Interface mutations in a minibinder against dUTP diphosphatase

The starting design is a 63-residue minibinder modelled against strands and loops of a dUTP diphosphatase from Atribacterota. All structures and binding effects described here are computer predictions, not measurements.

Target sequence: MKKKVVIQFKKLTERANIPRFAYQDDACFDLFSPVEMIVFPQKSVIIDLEIASEFPVGFEVVLRPRSGLGIKKGIMIHIGTIDSGYRGSWIVRLFNFGDHPYTIHAGDRIAQGALREIPQVEIIESDEISSSSRGTNGLGSTGK

Starting design: RIPEFKGLQIDDENYFKQTEPELKKDKNGEEYTEVTYKNSKGETATLDMYIKDGEAYKAKLYV

Folding the sequences together gives this model.
């Protein structure tokens, strides 16, 4: 039997749209703008999606840009995490790194979300870090 | 089909529509519609939307 993790969404307004997967096996579900908005070149806007969510502890939602908008039009979003305990409205900031104005129509898909399982993490300070085969080769030799 | 923006967001500040669209033509013969907006401080912004074959293809913002 396959287990599915359930994410519940509530529309906070009548114009809000519940997120949907475009295809059965997609990693991400689409996020919709309830409003019409123009994003000028080299500027950004904040879009309230007017939805709230509930999903189990031990998960997060990662907010991602739509690849088509990023690749073709230079439209990106802030990289964000929705914590499992957050009950407020979902908000996305869209950045227009392109040279042309971008029009958002009400009901447009403007971002994506992915529900991901996360480990519990304990953070400990240590005076010593063990050696590894990689060592410090990633970021130069100065120790950070 | 052609969107009429009831509001704009510029540098995190909301502006609200003050006028109906006015059709104009620039010096190159390109047609556009002009709408004026105002924020809560009374500052204005003007949006010129350029339309060709029923499609908006560029916009100019004056703040």
């Amino acid at each position: 039997m396959k287990k599915k993790v359930v994410i519940q969404f509530k529309k906070l307004t009548e114009r809000a749209n519940i997120p949907r997967f475009a295809y059965q096996d997609d990693a991400c579900f689409d996020l919709f703008s309830p409003v019409e908005m123009i994003v000028f070149p080299q500027k950004s806007v904040i879009i309230d999606l007017e939805i709230a969510s509930e999903f189990p502890v031990g998960f997060e939602v990662v907010l991602r840009p739509r690849s088509g908008l990023g690749i073709k039009k230079g439209i990106m979003i802030h990289i964000g995490t929705i914590d499992s305990g957050y009950r407020g409205s979902w908000i996305v900031r869209l950045f227009n790194f392109g040279d042309h104005p971008y029009t958002i129509h009400a009901g447009d898909r403007i971002a994506q979300g992915a529900l991901r399982e996360i480990p519990q993490v304990e953070i400990i300070e240590s005076d010593e870090i063990s050696s590894s085969s990689r060592g410090t080769n990633g970021l130069g030799s100065t120790g950070k | 089909r052609i969107p009429e923006f009831k509001g704009l967001q510029i540098d995190d500040e909301n502006y609200f529509k003050q006028t109906e669209p006015e059709l104009k033509k620039d010096k190159n013969g390109e047609e556009y519609t002009e709408v004026t907006y105002k924020n809560s401080k009374g500052e204005t912004a003007t949006l010129d939307m350029y339309i060709k074959d029923g499609e908006a293809y560029k916009a100019k913002l004056y703040v």

In the binder's N-terminal loop, P3 rests against target E36, T103 and H105, and F5 lies across target E36, M37, I38 and T103. Binder Q9, in strand 1, meets target M37, V45 and I46 and hydrogen-bonds to the I46 backbone. Binder D11 and D12 form salt bridges with target K43 and R93, respectively. From strands 5 and 6, binder L47 and L61 contact target F40, while binder M49 meets target I38 and binder A59 meets target P101. Each candidate mutates the incumbent, the best binder design so far, and is compared with it.

1. L8F replaces a strand 1 leucine that grazes target M37 and I38. Computed binding goes down sharply. The candidate has no reliable pose, and one possible reason is that the ring needs more room than this position offers.

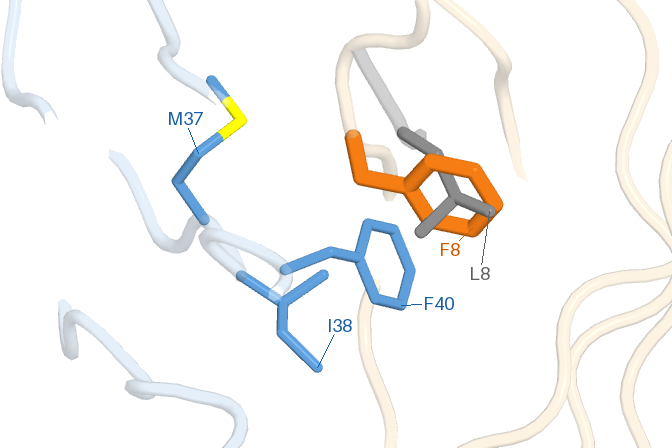
L8F beside target M37, I38 and F40, with the old side chain gray, the new one orange and target residues blue. Only one of the repeated predictions is pictured each time, with dashes for its possible hydrogen bonds; a bond that most other predictions lack is treated as absent in the text.

2. L8F/D12H combines that mutation with a change to the aspartate paired with target R93. Computed binding again falls far below the incumbent's, with no dependable pose. Histidine would give up the charge pairing, but L8F alone is enough to cause a large drop.

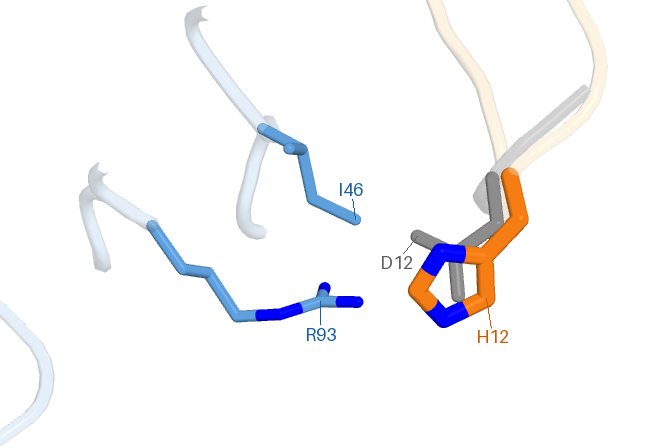
D12H near target I46 and R93, with the candidate laid onto the earlier design's pose.

3. L47S/A59L changes the leucine against target F40 and the alanine against target P101. The result is a large fall in computed binding, and the binder's placement becomes uncertain. Serine may leave F40 poorly covered, or leucine may crowd P101.

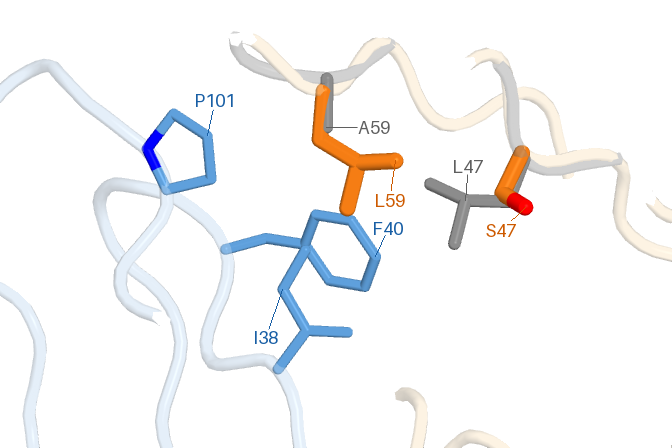
L47S/A59L overlaid on the earlier pose, with target I38, F40 and P101.

4. P3L/D11Q/L61V alters the proline on target E36, T103 and H105, the salt-bridge partner of target K43, and a leucine on target F40. Computed binding drops steeply. With three contacts changed and no trustworthy pose, the loss cannot be assigned to any one mutation.

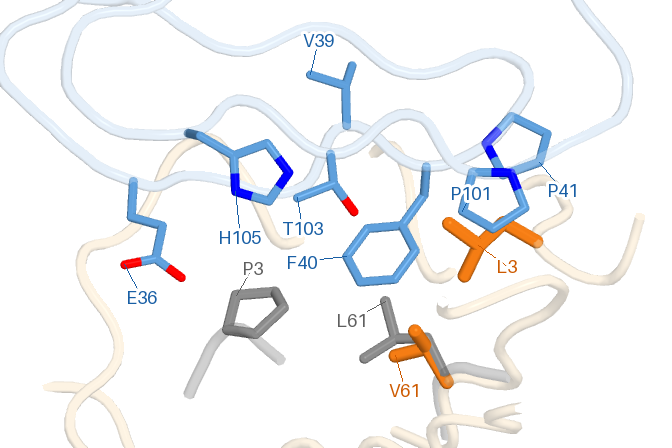
P3L/L61V overlaid on the earlier pose, near target E36, F40, T103 and H105.

5. E4N/F5D/Q9K replaces a glutamate that brushes target E36, the ring spanning target E36 to I38 and T103, and the glutamine bonded to target I46. Computed binding goes down by a wide margin, and no clear pose emerges. A carboxylate near nonpolar M37 and I38 and acidic E36 is plausibly costly, although F5D is not isolated.

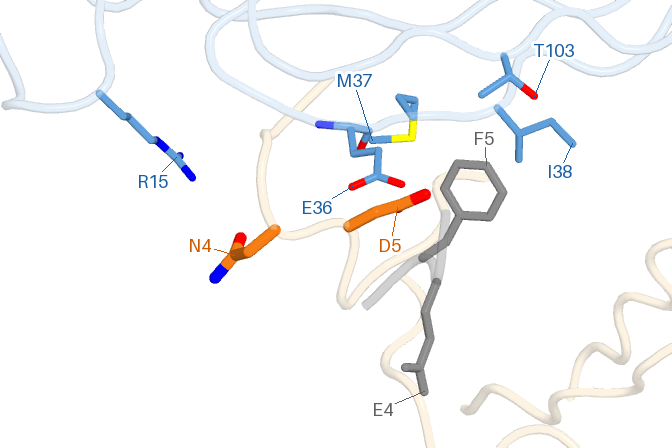
E4N/F5D overlaid on the earlier pose, near target E36, M37, I38 and T103.

6. L61F puts an aromatic ring in place of the strand 6 leucine on target F40. Computed binding goes down, so the starting design remains the incumbent. The pose is too uncertain to show why, though phenylalanine may be too bulky here.

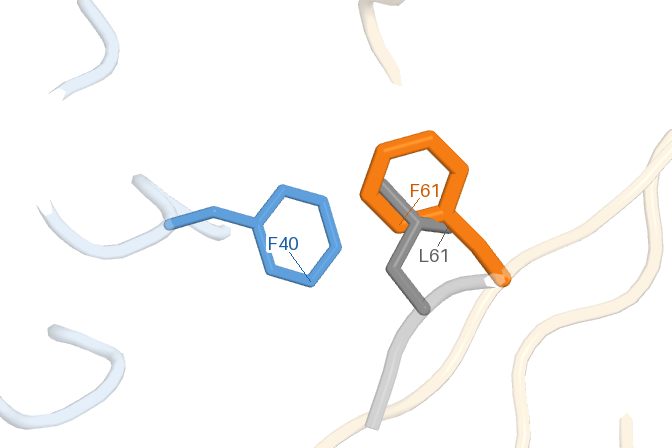
L61F beside target F40.

7. E4D/G7Y shortens the glutamate near target E36 and adds a side chain where glycine only skims target M37. Computed binding goes up, and both mutations are carried forward. Binder Y7 now lies against M37, while D4 makes no lasting target contact. An aromatic ring suits methionine's polarizable side chain, making Y7 the likelier contributor, but neither mutation is tested alone.

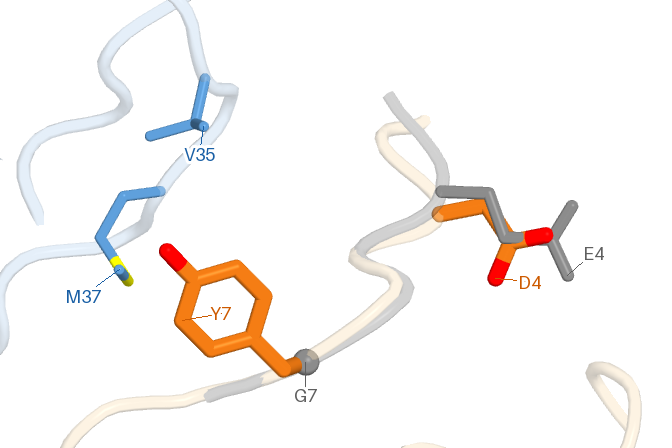
E4D/G7Y with target V35 and M37.

8. R1N/Q9V/I10L changes the glutamine bonded to target I46, together with residues that lightly touch target H105 (binder R1) and F40 (binder I10). A steep decline in computed binding follows, without a reliable pose. Valine's side chain cannot hydrogen-bond to the I46 backbone, which may account for part of the loss.

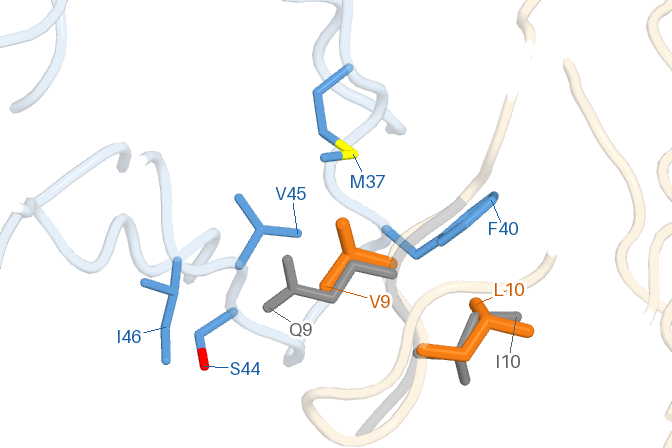
Q9V/I10L overlaid on the earlier pose, near target M37, F40, V45 and I46.

9. A56V enlarges a strand 6 alanine that has no consistent contact with the target. Computed binding goes up sharply, and this candidate becomes the incumbent. Binder V56 reaches target P101. The gain probably comes from nonpolar contact with the proline ring, perhaps helped by valine's preference for strands.

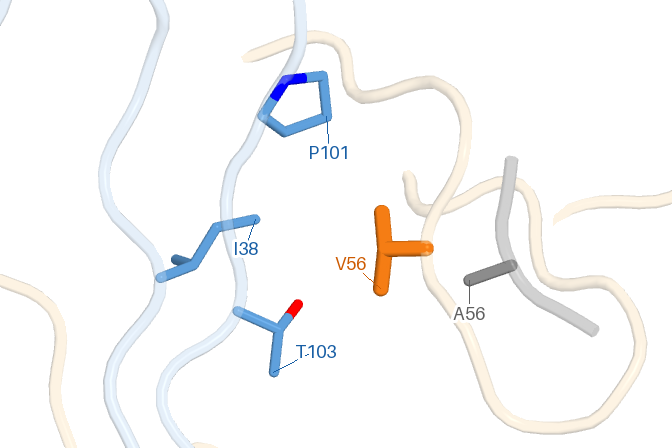
A56V near target I38, P101 and T103, with the old binder laid onto the new pose.

10. F5Y/L47M adds a hydroxyl to the ring on target E36, M37, I38 and T103, and exchanges a leucine on target F40 for methionine. Computed binding is much lower. Binder Y5 keeps those neighbours and hydrogen-bonds to T103, and M47 touches target I38 as well as F40. The contacts do not explain the drop, though burying a hydroxyl or ordering a flexible methionine could carry a cost.

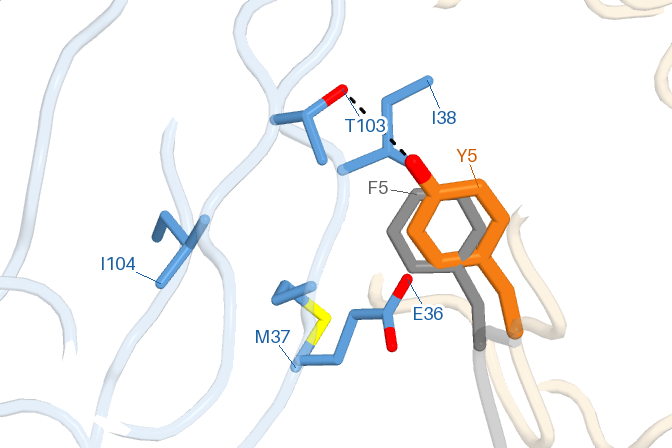
F5Y among target E36, M37, I38, T103 and I104.

11. F5M/A59L replaces the same phenylalanine and the alanine on target P101. Computed binding goes down heavily. Binder M5 retains target E36, M37 and I38 but loses T103, which binder P3 contacts instead, and L59 stays on P101. Either a poorer fit at position 5 or excess bulk at position 59 could be responsible.

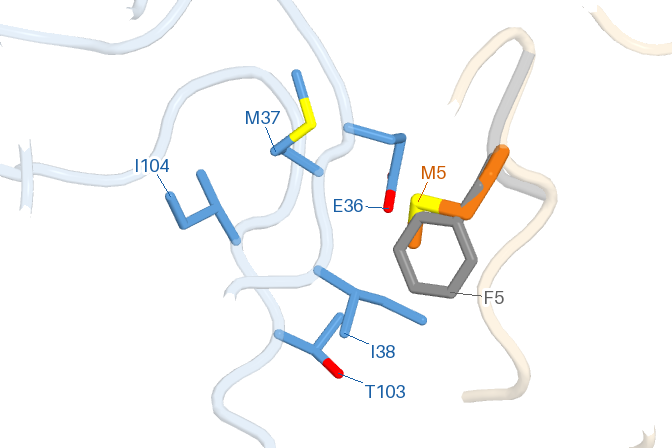
F5M among target E36, M37, I38, T103 and I104.

12. D4P/L8I/L61H changes an aspartate at the edge of target E36, the leucine grazing target M37 and I38, and the strand 6 leucine on target F40. Computed binding rises, and the incumbent takes all three mutations. Binder P4 settles against E36, while I8 and H61 keep their predecessors' contacts. Binder R1 gains a backbone hydrogen bond to target H105 and binder P3 gains contact with target E36 and T103, although the salt bridge from binder D11 to target K43 is lost. Proline may hold the loop in a favourable shape, but the individual contributions are unresolved.

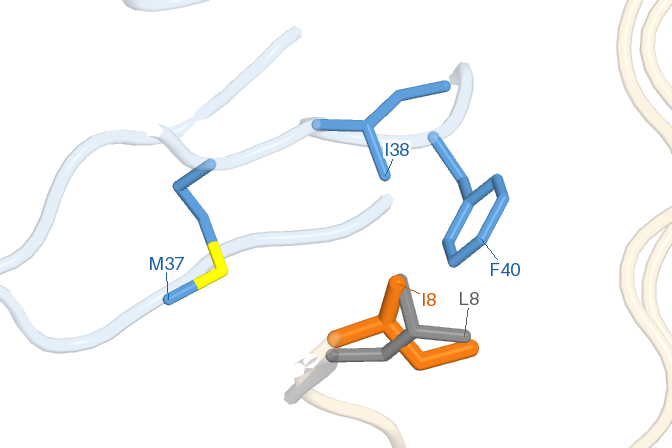
L8I beside target M37, I38 and F40.

13. Y7V/I10Y removes the ring on target M37 and introduces one where isoleucine just reaches target F40. This time computed binding goes down. Binder V7 only brushes target E36 and M37, Y10 rests on F40, and binder D12 adds contact with target I46. The new contacts may not make up for the reduced cover of M37.

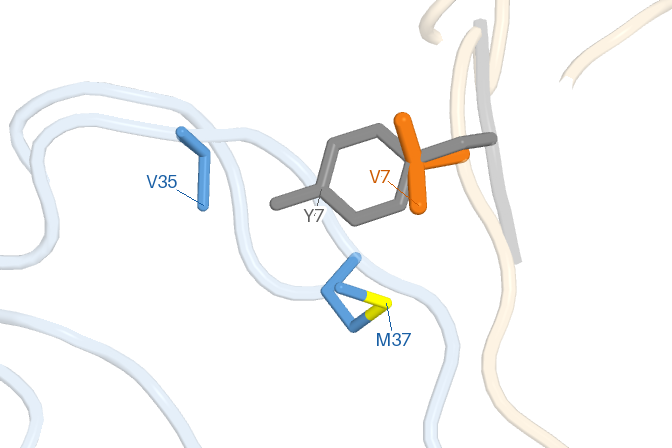
Y7V with target V35 and M37.

14. I10M changes only that isoleucine at the margin of target F40. Computed binding falls a long way. Binder M10 holds no steady contact, and the N-terminal loop loses both R1's bond to target H105 and P4's contact with target E36. These distant losses suggest that isoleucine helps to position the binder despite touching little itself.

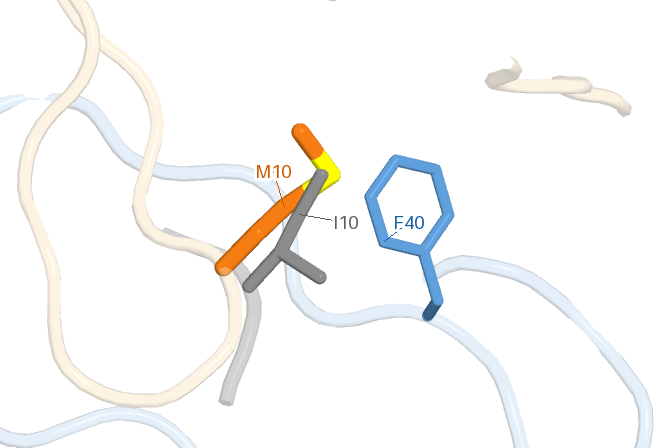
I10M beside target F40.

15. F5A removes the ring from a residue that covers target M37, I38 and T103 and makes a backbone hydrogen bond to target E36. The drop in computed binding is large. Binder A5 merely grazes E36, R1 loses its bond to target H105, and P3 comes away from E36 and T103. The ring appears to anchor the surrounding loop.

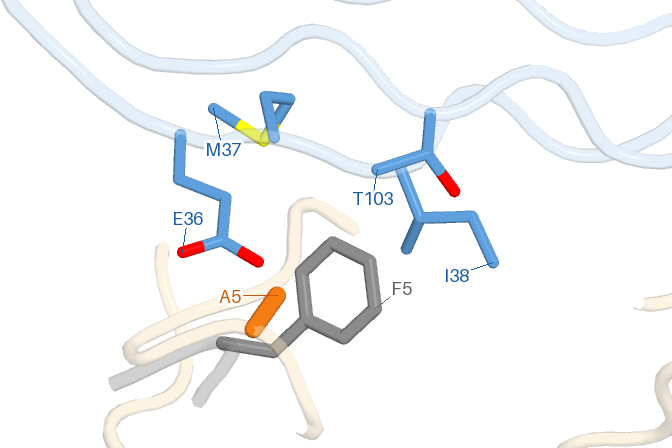
F5A with target E36, M37, I38 and T103.

16. F5M, now alone, substitutes a flexible nonpolar chain for the ring on target M37, I38 and T103. Computed binding goes down sharply. Binder M5 touches all three and target E36, but R1 loses its bond to target H105, and P3 loses T103 and H105. Hydrophobicity alone seems insufficient, and the loop probably depends on phenylalanine's flat, rigid shape.

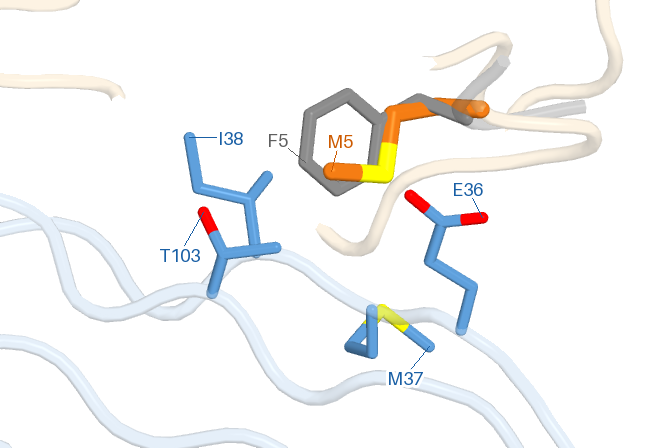
F5M with target E36, M37, I38 and T103.

17. P3R/D12Q/V56F replaces the proline on target E36, T103 and H105, the aspartate paired with target R93, and the valine on target P101. Computed binding ends up far lower. Binder R3 has no stable contact, P4 leaves E36, and F56 trades P101 for a glancing touch on T103. Binder Q12 hydrogen-bonds to target S44 and R93 and lies against I46 and R93, while binder D11 regains target K43. The packing losses plausibly outweigh these gains.

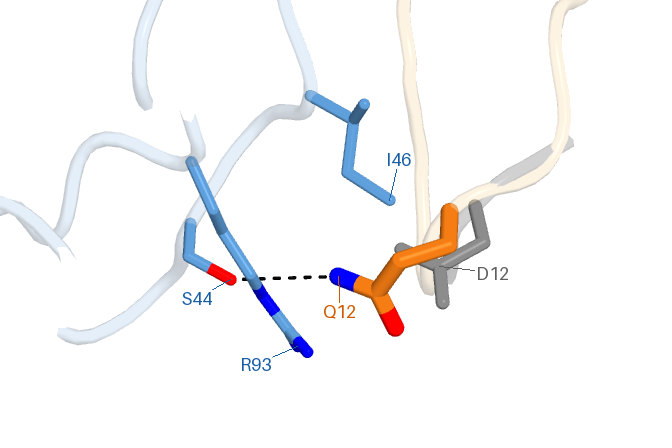
D12Q with target S44, I46 and R93.

The best design is candidate 12, which carries E4P/G7Y/L8I/A56V/L61H relative to the start. Its computed binding is far higher than the starting design's, and its interface is predicted with confidence.

Final design: RIPPFKYIQIDDENYFKQTEPELKKDKNGEEYTEVTYKNSKGETATLDMYIKDGEVYKAKHYV

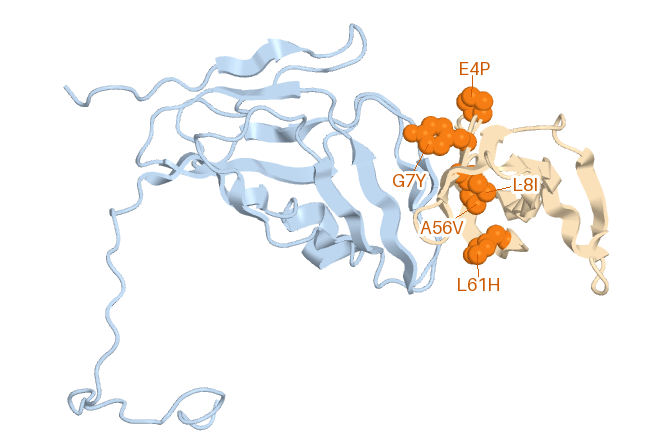
The final complex, with the target pale blue, the binder pale orange and side chains that differ from the start as orange spheres.

Against this target, the predictions favour close-fitting cover of target M37, I38, F40 and P101. The clearest preferences are phenylalanine at binder position 5, across target M37, I38 and T103, and valine at position 56, against target P101. Combined mutations also support prolines at binder positions 3 and 4 beside target E36, tyrosine at 7 on target M37, and glutamine at 9 bonded to the target I46 backbone. Binder L47, A59 and H61 surround target F40. Backbone hydrogen bonds join binder R1 to target H105, binder F5 and K6 to target E36, and binder Y57 to target H100. Binder D12 keeps its salt bridge to target R93, whereas the bridge to target K43 appears dispensable.

The predictions disfavour alanine or methionine at binder position 5, phenylalanine at 8 or 61, and methionine at 10. Tyrosine or aspartate at 5, phenylalanine at 56 and leucine at 59 also fare poorly, though each is tested only in combination. Additional contacts do not by themselves raise computed binding, which seems to depend on side chains that fit while leaving the N-terminal loop seated.